The target is the 6-Cys domain of P36p, a sporozoite surface protein of the malaria parasite Plasmodium falciparum. The site consists mostly of strands, along with nearby loops, and mixes hydrophobic, polar and charged side chains.

Target sequence: VCSNVIQDVISIGNVDICVVNVNSDEAQECILNNEFGKLLLFVCNMNDAFSTTAKTHPENCPSRAFVNQSNPTENSPEVDTYSIYPNLFGTNENRLNDTYSLYSTPYSNMDIDFSCLCYGDKQDKVKHIMRINIKKT

Starting binder sequence: SEELFEELKERLKELLRKKFRRRRERKGGEIDEEDEEEIEEMAEEKASEIIEIIKKVYRKYFN

Here is the predicted structure of the unmutated complex.
């Protein structure tokens, strides 16, 4: 059975965090569920060795992302997330070989998910998934 | 909300310490006192960086 290893979610107050280990040989998936007032943080790698640089695909995630795709790949069609949800806030920060993607959205008039891939520059054959599920409010 | 960020930082440090320790154990050798000090230092630095990113977004959206 081939399925992604679902990562644990850390929840404190209104912040949910999920971490991907880009050096894993098993594809991992971080799944965060949006709720009004939450901040959602994906950490693409927390590398103490600084020997592996984390990358996302699309490169400018979350400004571009995959929409409603259960198993996205680097060949999947990308969309401009702001053209779909103008009130979606997302940022991508690259520090110390890690990539942080932070999301917040107040409302949605539909059930939708966004996703991006996370991988390391030295272990790029395994692409991990960072997914945000947004439920209609 | 400062209490929230302190709690989050401590939880992040715990996760980072485990990650950094596991990485060093895989490279072989024993984890000595110098390694423990270095692990704690890196965890503090990385956790602080993450918290500052979260605070920046939090202030913009939640004041």
């Amino acid at each position: 059975v081939c399925s992604n290893v679902i990562q644990d979610v850390i929840s404190i107050g209104n912040v949910d965090i999920c971490v991907v280990n880009v050096n894993s040989d098993e594809a991992q998936e971080c799944i965060l569920n949006n709720e009004f007032g939450k901040l959602l943080l994906f950490v693409c790698n927390m590398n103490d060795a600084f020997s592996t640089t984390a990358k996302t695909h699309p490169e400018n995630c979350p400004s571009r992302a995959f929409v409603n795709q259960s198993n996205p790949t680097e060949n999947s069609p990308e969309v401009d997330t702001y053209s779909i949800y103008p009130n979606l806030f997302g940022t991508n920060e690259n520090r110390l070989n890690d990539t942080y993607s932070l999301y917040s959205t107040p409302y949605s008039n539909m059930d939708i998910d966004f996703s991006c891939l996370c991988y390391g520059d030295k272990q790029d054959k395994v692409k991990h998934i960072m997914r945000i599920n947004i439920k209609k409010t | 909300s400062e209490e929230l960020f302190e709690e989050l930082k401590e939880r992040l440090k715990e996760l980072l310490r485990k990650k950094f320790r596991r990485r060093r154990e895989r490279k072989g050798g024993e984890i000595d006192e110098e390694d423990e000090e270095e692990i704690e230092e890196m965890a503090e630095e990385k956790a602080s960086e993450i918290i500052e990113i979260i605070k920046k977004v939090y202030r913009k959206y939640f004041n």

The binder is a 63-residue minibinder with two helices, and at the outset it cannot be placed on the target with confidence. Structures and outcomes alike are computed, not measured: each effect comes from comparing how predicted interfaces score.

## Trial 1: M42Y and K46V

Q: What happens when helix 2 takes M42Y and K46V, adding a ring and removing a charge?

A: The variant fares just as poorly in the prediction, so the starting design stays. Neither has a reliable placement, which leaves no contacts to interpret.

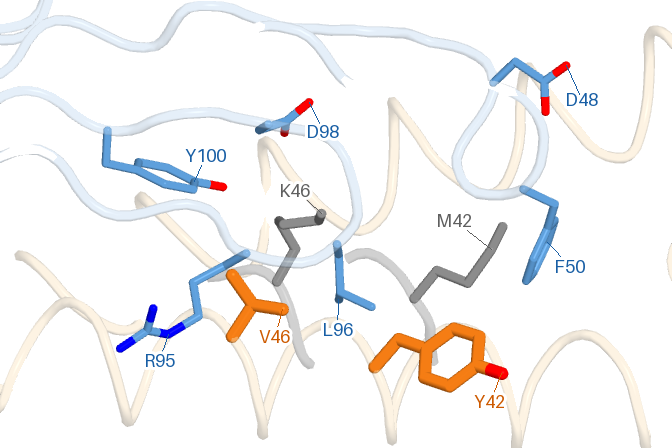
M42Y and K46V near target D48, F50, L96 and D98, with old side chains gray, new ones orange and target residues blue. These views use one predicted model apiece and draw its polar contacts as dashes; the discussion ignores those that don't recur across predictions.

## Trial 2: L4S and I54V

Q: What about smaller side chains, with L4S in helix 1 and I54V in helix 2?

A: By the score, this is as poor as the start. The binder still finds no definite position, and both mutations are dropped.

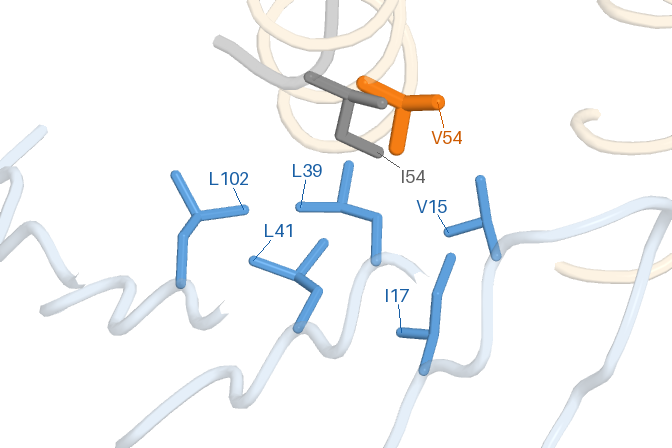
I54V with target V15, I17, L39, L41 and L102.

## Trial 3: M42R and I53F

Q: How does helix 2 respond to M42R and I53F, a new charge and a new ring?

A: The modelled interface improves, and both mutations are kept. The binder now has a defined position, with F53 against target L41, T91, E93, Y100 and L102, while R42 has no consistent partner. A broad aromatic ring suits this partly hydrophobic strand surface and may anchor the helix, though neither mutation is tested alone.

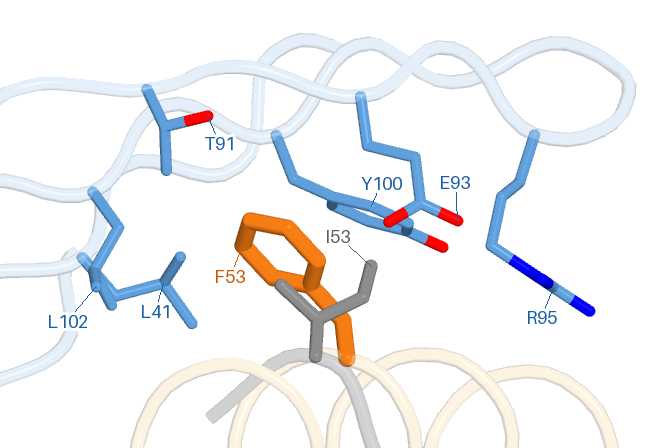
I53F among target L41, T91, E93, Y100 and L102.

## Trial 4: K19Q

Q: What does K19Q, trading a positive charge for a neutral amide in helix 1, do to the best design so far?

A: It comes out far ahead in the prediction and is carried forward. K19 rests against target M46, whereas Q19 only grazes target V19, N21, N45 and N47. Elsewhere, binder R11 and K46 gain hydrogen bonds to the target backbone at S11 and M46. Binder E49 escapes the like charge of target D98 but loses a hydrogen bond to target Y100. The glutamine's light contacts hardly explain so large a gain; perhaps a shorter, uncharged side chain lets both helices settle better.

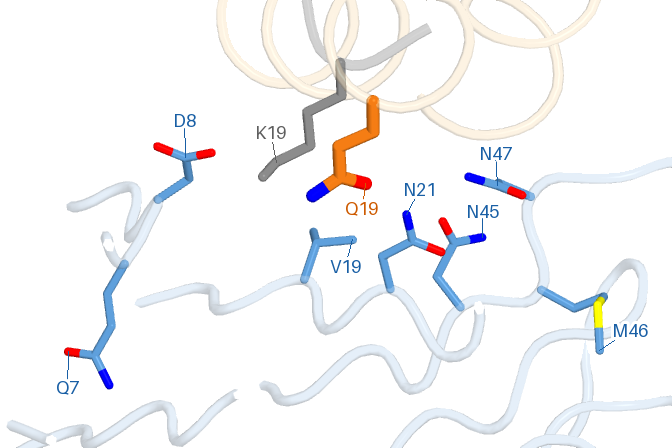
K19Q beside target V19, N21, N45, M46 and N47.

## Trial 5: R23D

Q: One turn along helix 1, what follows from reversing a charge with R23D?

A: The design is predicted to bind slightly better, and the mutation stays. R23 has a hydrogen bond to target N23 and a salt bridge to target D48. The aspartate gives up that bridge, hydrogen-bonds to target N21, N23 and N47, and touches target F50. Asparagine amides are natural donors for a carboxylate, but the small gain could also come from removing the long arginine.

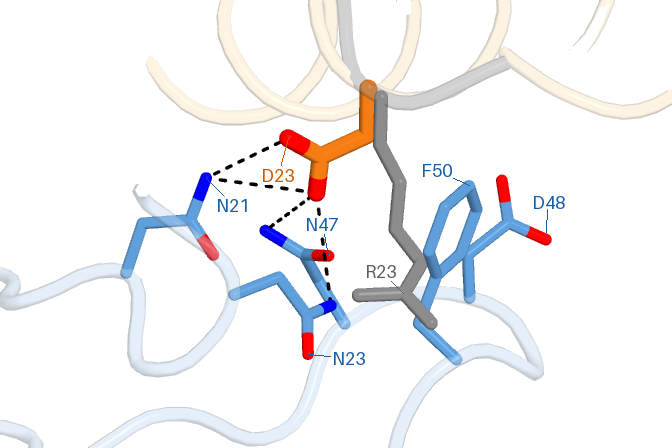
R23D with target N21, N23, N47, D48 and F50.

## Trial 6: K60L

Q: Does K60L, a hydrophobic substitution near the end of helix 2, change anything?

A: The prediction is about the same, so K60 remains. Neither side chain holds a steady contact here, which presumably leaves leucine little to bury itself against.

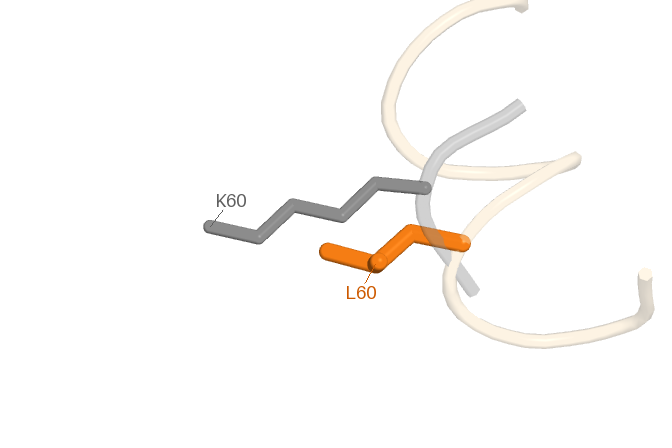
K60L, with no target residue near enough to draw.

## Trial 7: Y61A

Q: What happens when Y61A removes the ring next door?

A: The score hardly moves, and the mutation is not kept. Y61 lies against target F89, while alanine only brushes target L39. Binder E49 gains a salt bridge to target R95 as binder R26 loses one to target D25. The ring appears dispensable, or other shifts offset its loss.

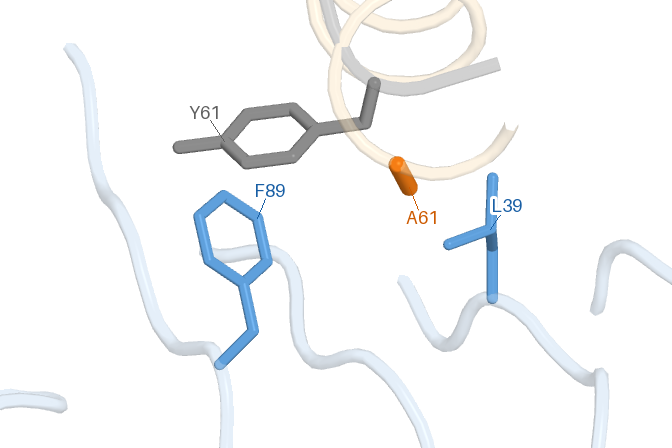
Y61A near target L39 and F89.

## Trial 8: D23N

Q: Back in helix 1, how does D23N fare, keeping the shape but removing the charge?

A: It finishes about level in the prediction, and D23 stays. Where aspartate hydrogen-bonds to target N21, N23 and N47, the new amide bonds only to target N21 and leans on target N23. This suggests that neither the negative charge nor the full network is essential.

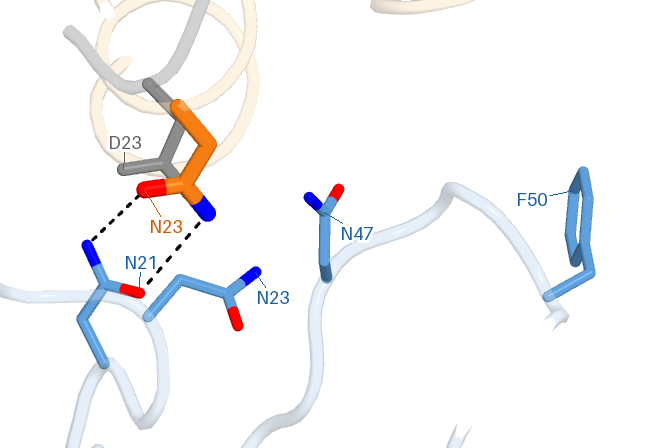
D23N facing target N21, N23, N47 and F50.

## Trial 9: R11A, K56R and V57M

Q: What comes of combining R11A in helix 1 with K56R and V57M in helix 2?

A: Together they are predicted to stabilize the complex, and all three are kept. A11 still touches target I10 but lacks arginine's reach to target I12. R56, like the lysine before it, pairs with target E93 close to the positive target R95. M57 meets target L102, as valine does. Elsewhere, binder E45 gains contact with target L96, and binder E49 a salt bridge to target R95. Removing a charge beside isoleucines or adding a flexible methionine could ease the fit, but the contacts single out no cause.

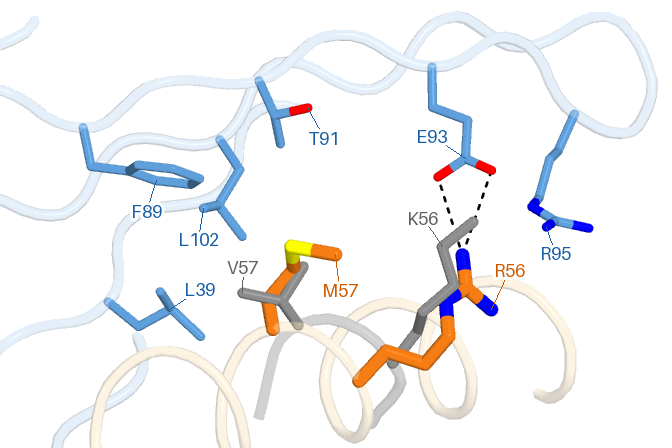
V57M and K56R with target F89, E93, R95 and L102.

## Trial 10: R26K and Y61I

Q: How do R26K in helix 1 and Y61I in helix 2 compare with the best design so far?

A: The pair is superior by the score and is carried forward. R26 hydrogen-bonds to the backbone of target N23; K26 instead forms a salt bridge with target D25. I61 keeps tyrosine's contacts with target F89 and S104 but not L39, and binder M57 now reaches target F89 too. The charge pair, the rearranged hydrophobic packing, or both may be responsible.

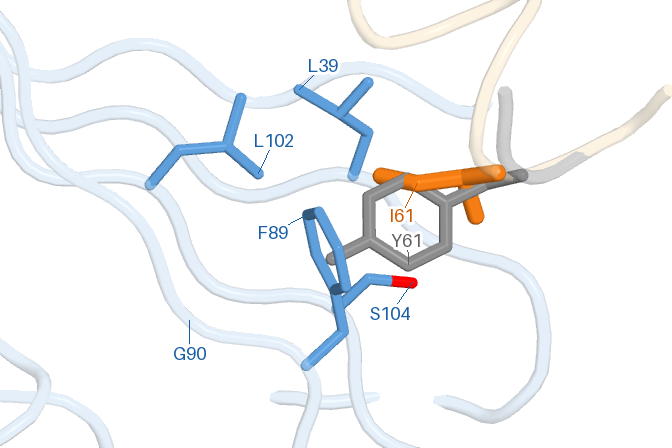
Y61I near target L39, F89, L102 and S104.

## Trial 11: E49R and I54V

Q: What if helix 2 reverses a charge with E49R and loses a carbon with I54V?

A: The modelled interface is about as good as before, and neither mutation is adopted. The salt bridge from E49 to target R95 gives way to neighbouring positive charges, though R49 lies against target R95 and L96. I54 sits on target I17 and L41, which valine only skims. Both changes look unfavorable, so the contacts do not explain the tie.

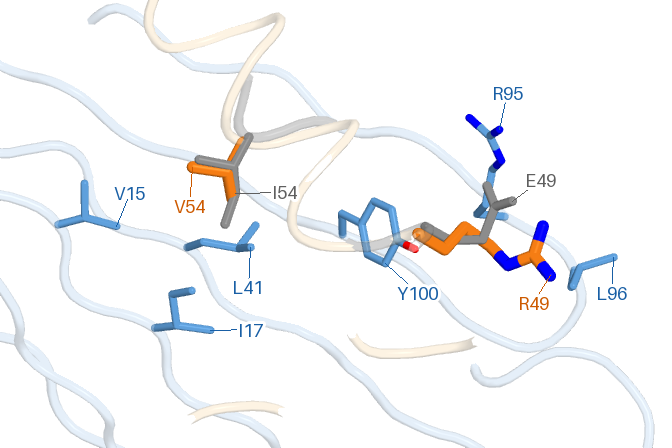
E49R and I54V with target I17, L41, R95 and L96.

## Trial 12: R56K

Q: What does R56K, restoring the original lysine in helix 2, do?

A: Predicted binding is essentially unchanged, and R56 stays. Lysine loses the salt bridge to target E93 and remains near target R95, while binder R42 gains a bridge to target D48. The gain in trial 9 therefore probably owes more to R11A, V57M or both.

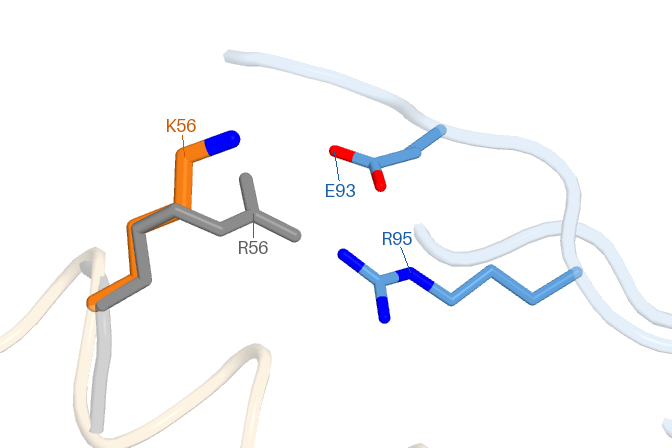
R56K beside target E93 and R95.

## Trial 13: A11V and M57F

Q: What is the effect of bulkier hydrophobic residues, A11V in helix 1 and M57F in helix 2?

A: The modelled interface deteriorates, so both are discarded. V11 adds target I12 to alanine's contact with target I10, and F57 adds target T91 to methionine's contacts with target F89 and L102. Yet binder L4, L12 and L15 lose their respective contacts with target I12, I17 and D8. Extra bulk may lift helix 1 off the strands, although either mutation could be the cause.

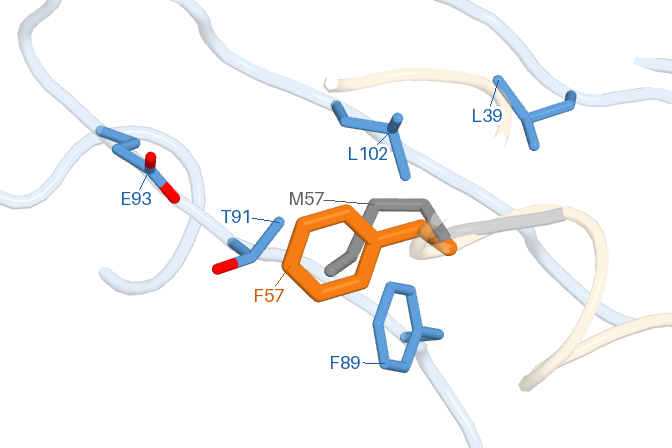
M57F among target L39, F89, T91 and L102.

## Trial 14: D23L and E45Y

Q: What about replacing two acids, with D23L in helix 1 and E45Y in helix 2?

A: The result is roughly a tie by the score, and both acids remain. Leucine touches target N47 but cannot make aspartate's hydrogen bonds; binder Q19 picks up one to target N47. Y45 rests on target L96, as glutamate does. With asparagine and, in this pairing, leucine both tolerated at binder position 23, the slight gain in trial 5 may mainly reflect losing arginine.

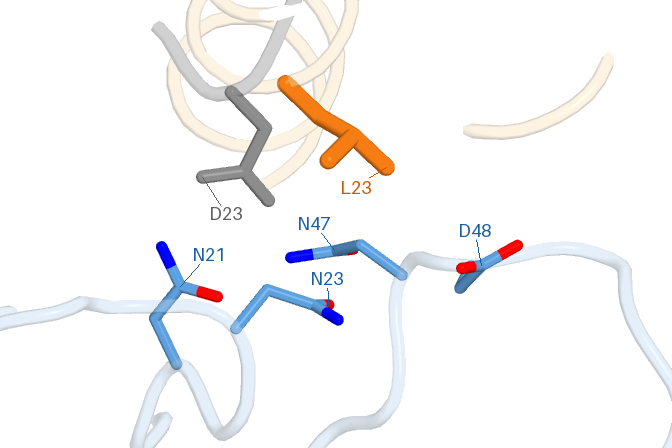
D23L near target N21, N23, N47 and D48.

## Trial 15: E49R

Q: How does E49R behave by itself in helix 2?

A: It comes out neither ahead nor behind in the prediction, and E49 stays. Arginine loses the salt bridge to target R95 but keeps contact with target L96. That bridge seems to contribute little, as is common for exposed charge pairs. Comparison with trial 11 suggests that I54V is also nearly neutral.

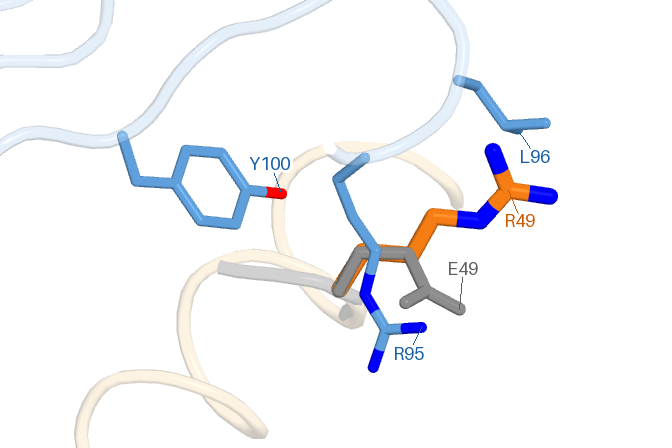
E49R with target R95, L96 and Y100.

## Trial 16: I54V and M57Q

Q: What happens when I54V joins the polar substitution M57Q in helix 2?

A: The predicted stability of the complex is about the same, and neither is kept. V54 holds target L41 but loses target I17. Q57 exchanges methionine's packing against target F89 and L102 for contact with target L39 and hydrogen bonds to target T91 and the backbone of target E93. These polar contacts may compensate for the lost hydrophobic ones.

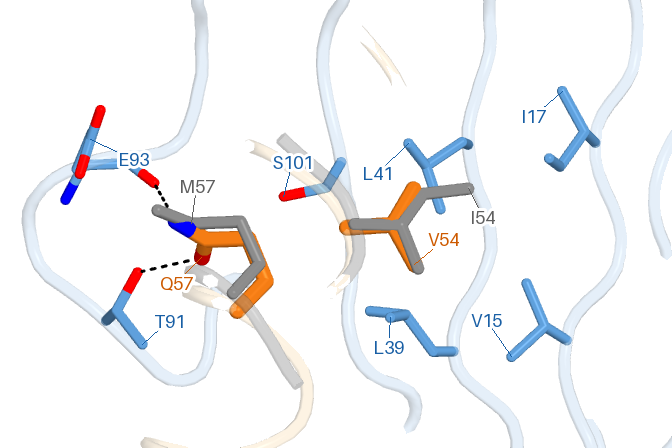
M57Q and I54V with target I17, L39, L41, T91 and E93.

## What the target wants

The best design overall is the one from trial 10, carrying R11A, K19Q, R23D, R26K, M42R, I53F, K56R, V57M and Y61I. It has a confidently modelled interface and is predicted to bind far better than the start.

Final binder sequence: SEELFEELKEALKELLRKQFRRDREKKGGEIDEEDEEEIEERAEEKASEIIEFIKRMYRKIFN

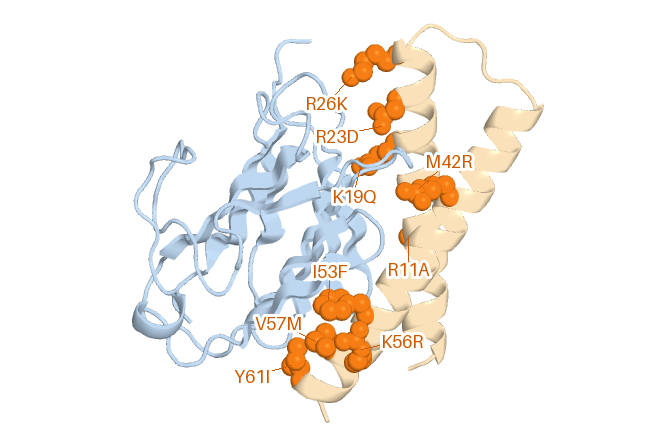
The whole final complex, with the target pale blue, the binder pale orange and side chains that differ from the start as orange spheres.

The predictions favor two helices laying hydrophobic faces across the target's strands. In helix 2, an aromatic F53 sits on target L41, Y100 and L102, flanked by binder I50, I54 and M57, with binder I61 on target F89. F53 is the likely anchor, although it arrives together with R42. In helix 1, L4, L8, A11, L12 and L15 cover target I10, I12, V15, I17 and V19.

The clearest single preference is glutamine over lysine at binder position 19, where in the final model it hydrogen-bonds to target D8, N45 and the V19 backbone. Binder position 23 slightly favors aspartate over arginine but accepts neutral residues, and lysine at binder position 26 can pair with target D25.

The predictions are tolerant of the changes tried at binder positions 49, 56 and 60, and accept a flexible methionine or, alongside V54, glutamine at 57. They argue against lysine at 19 and against enlarging 11 and 57 together, where added local contacts come with lost packing along helix 1.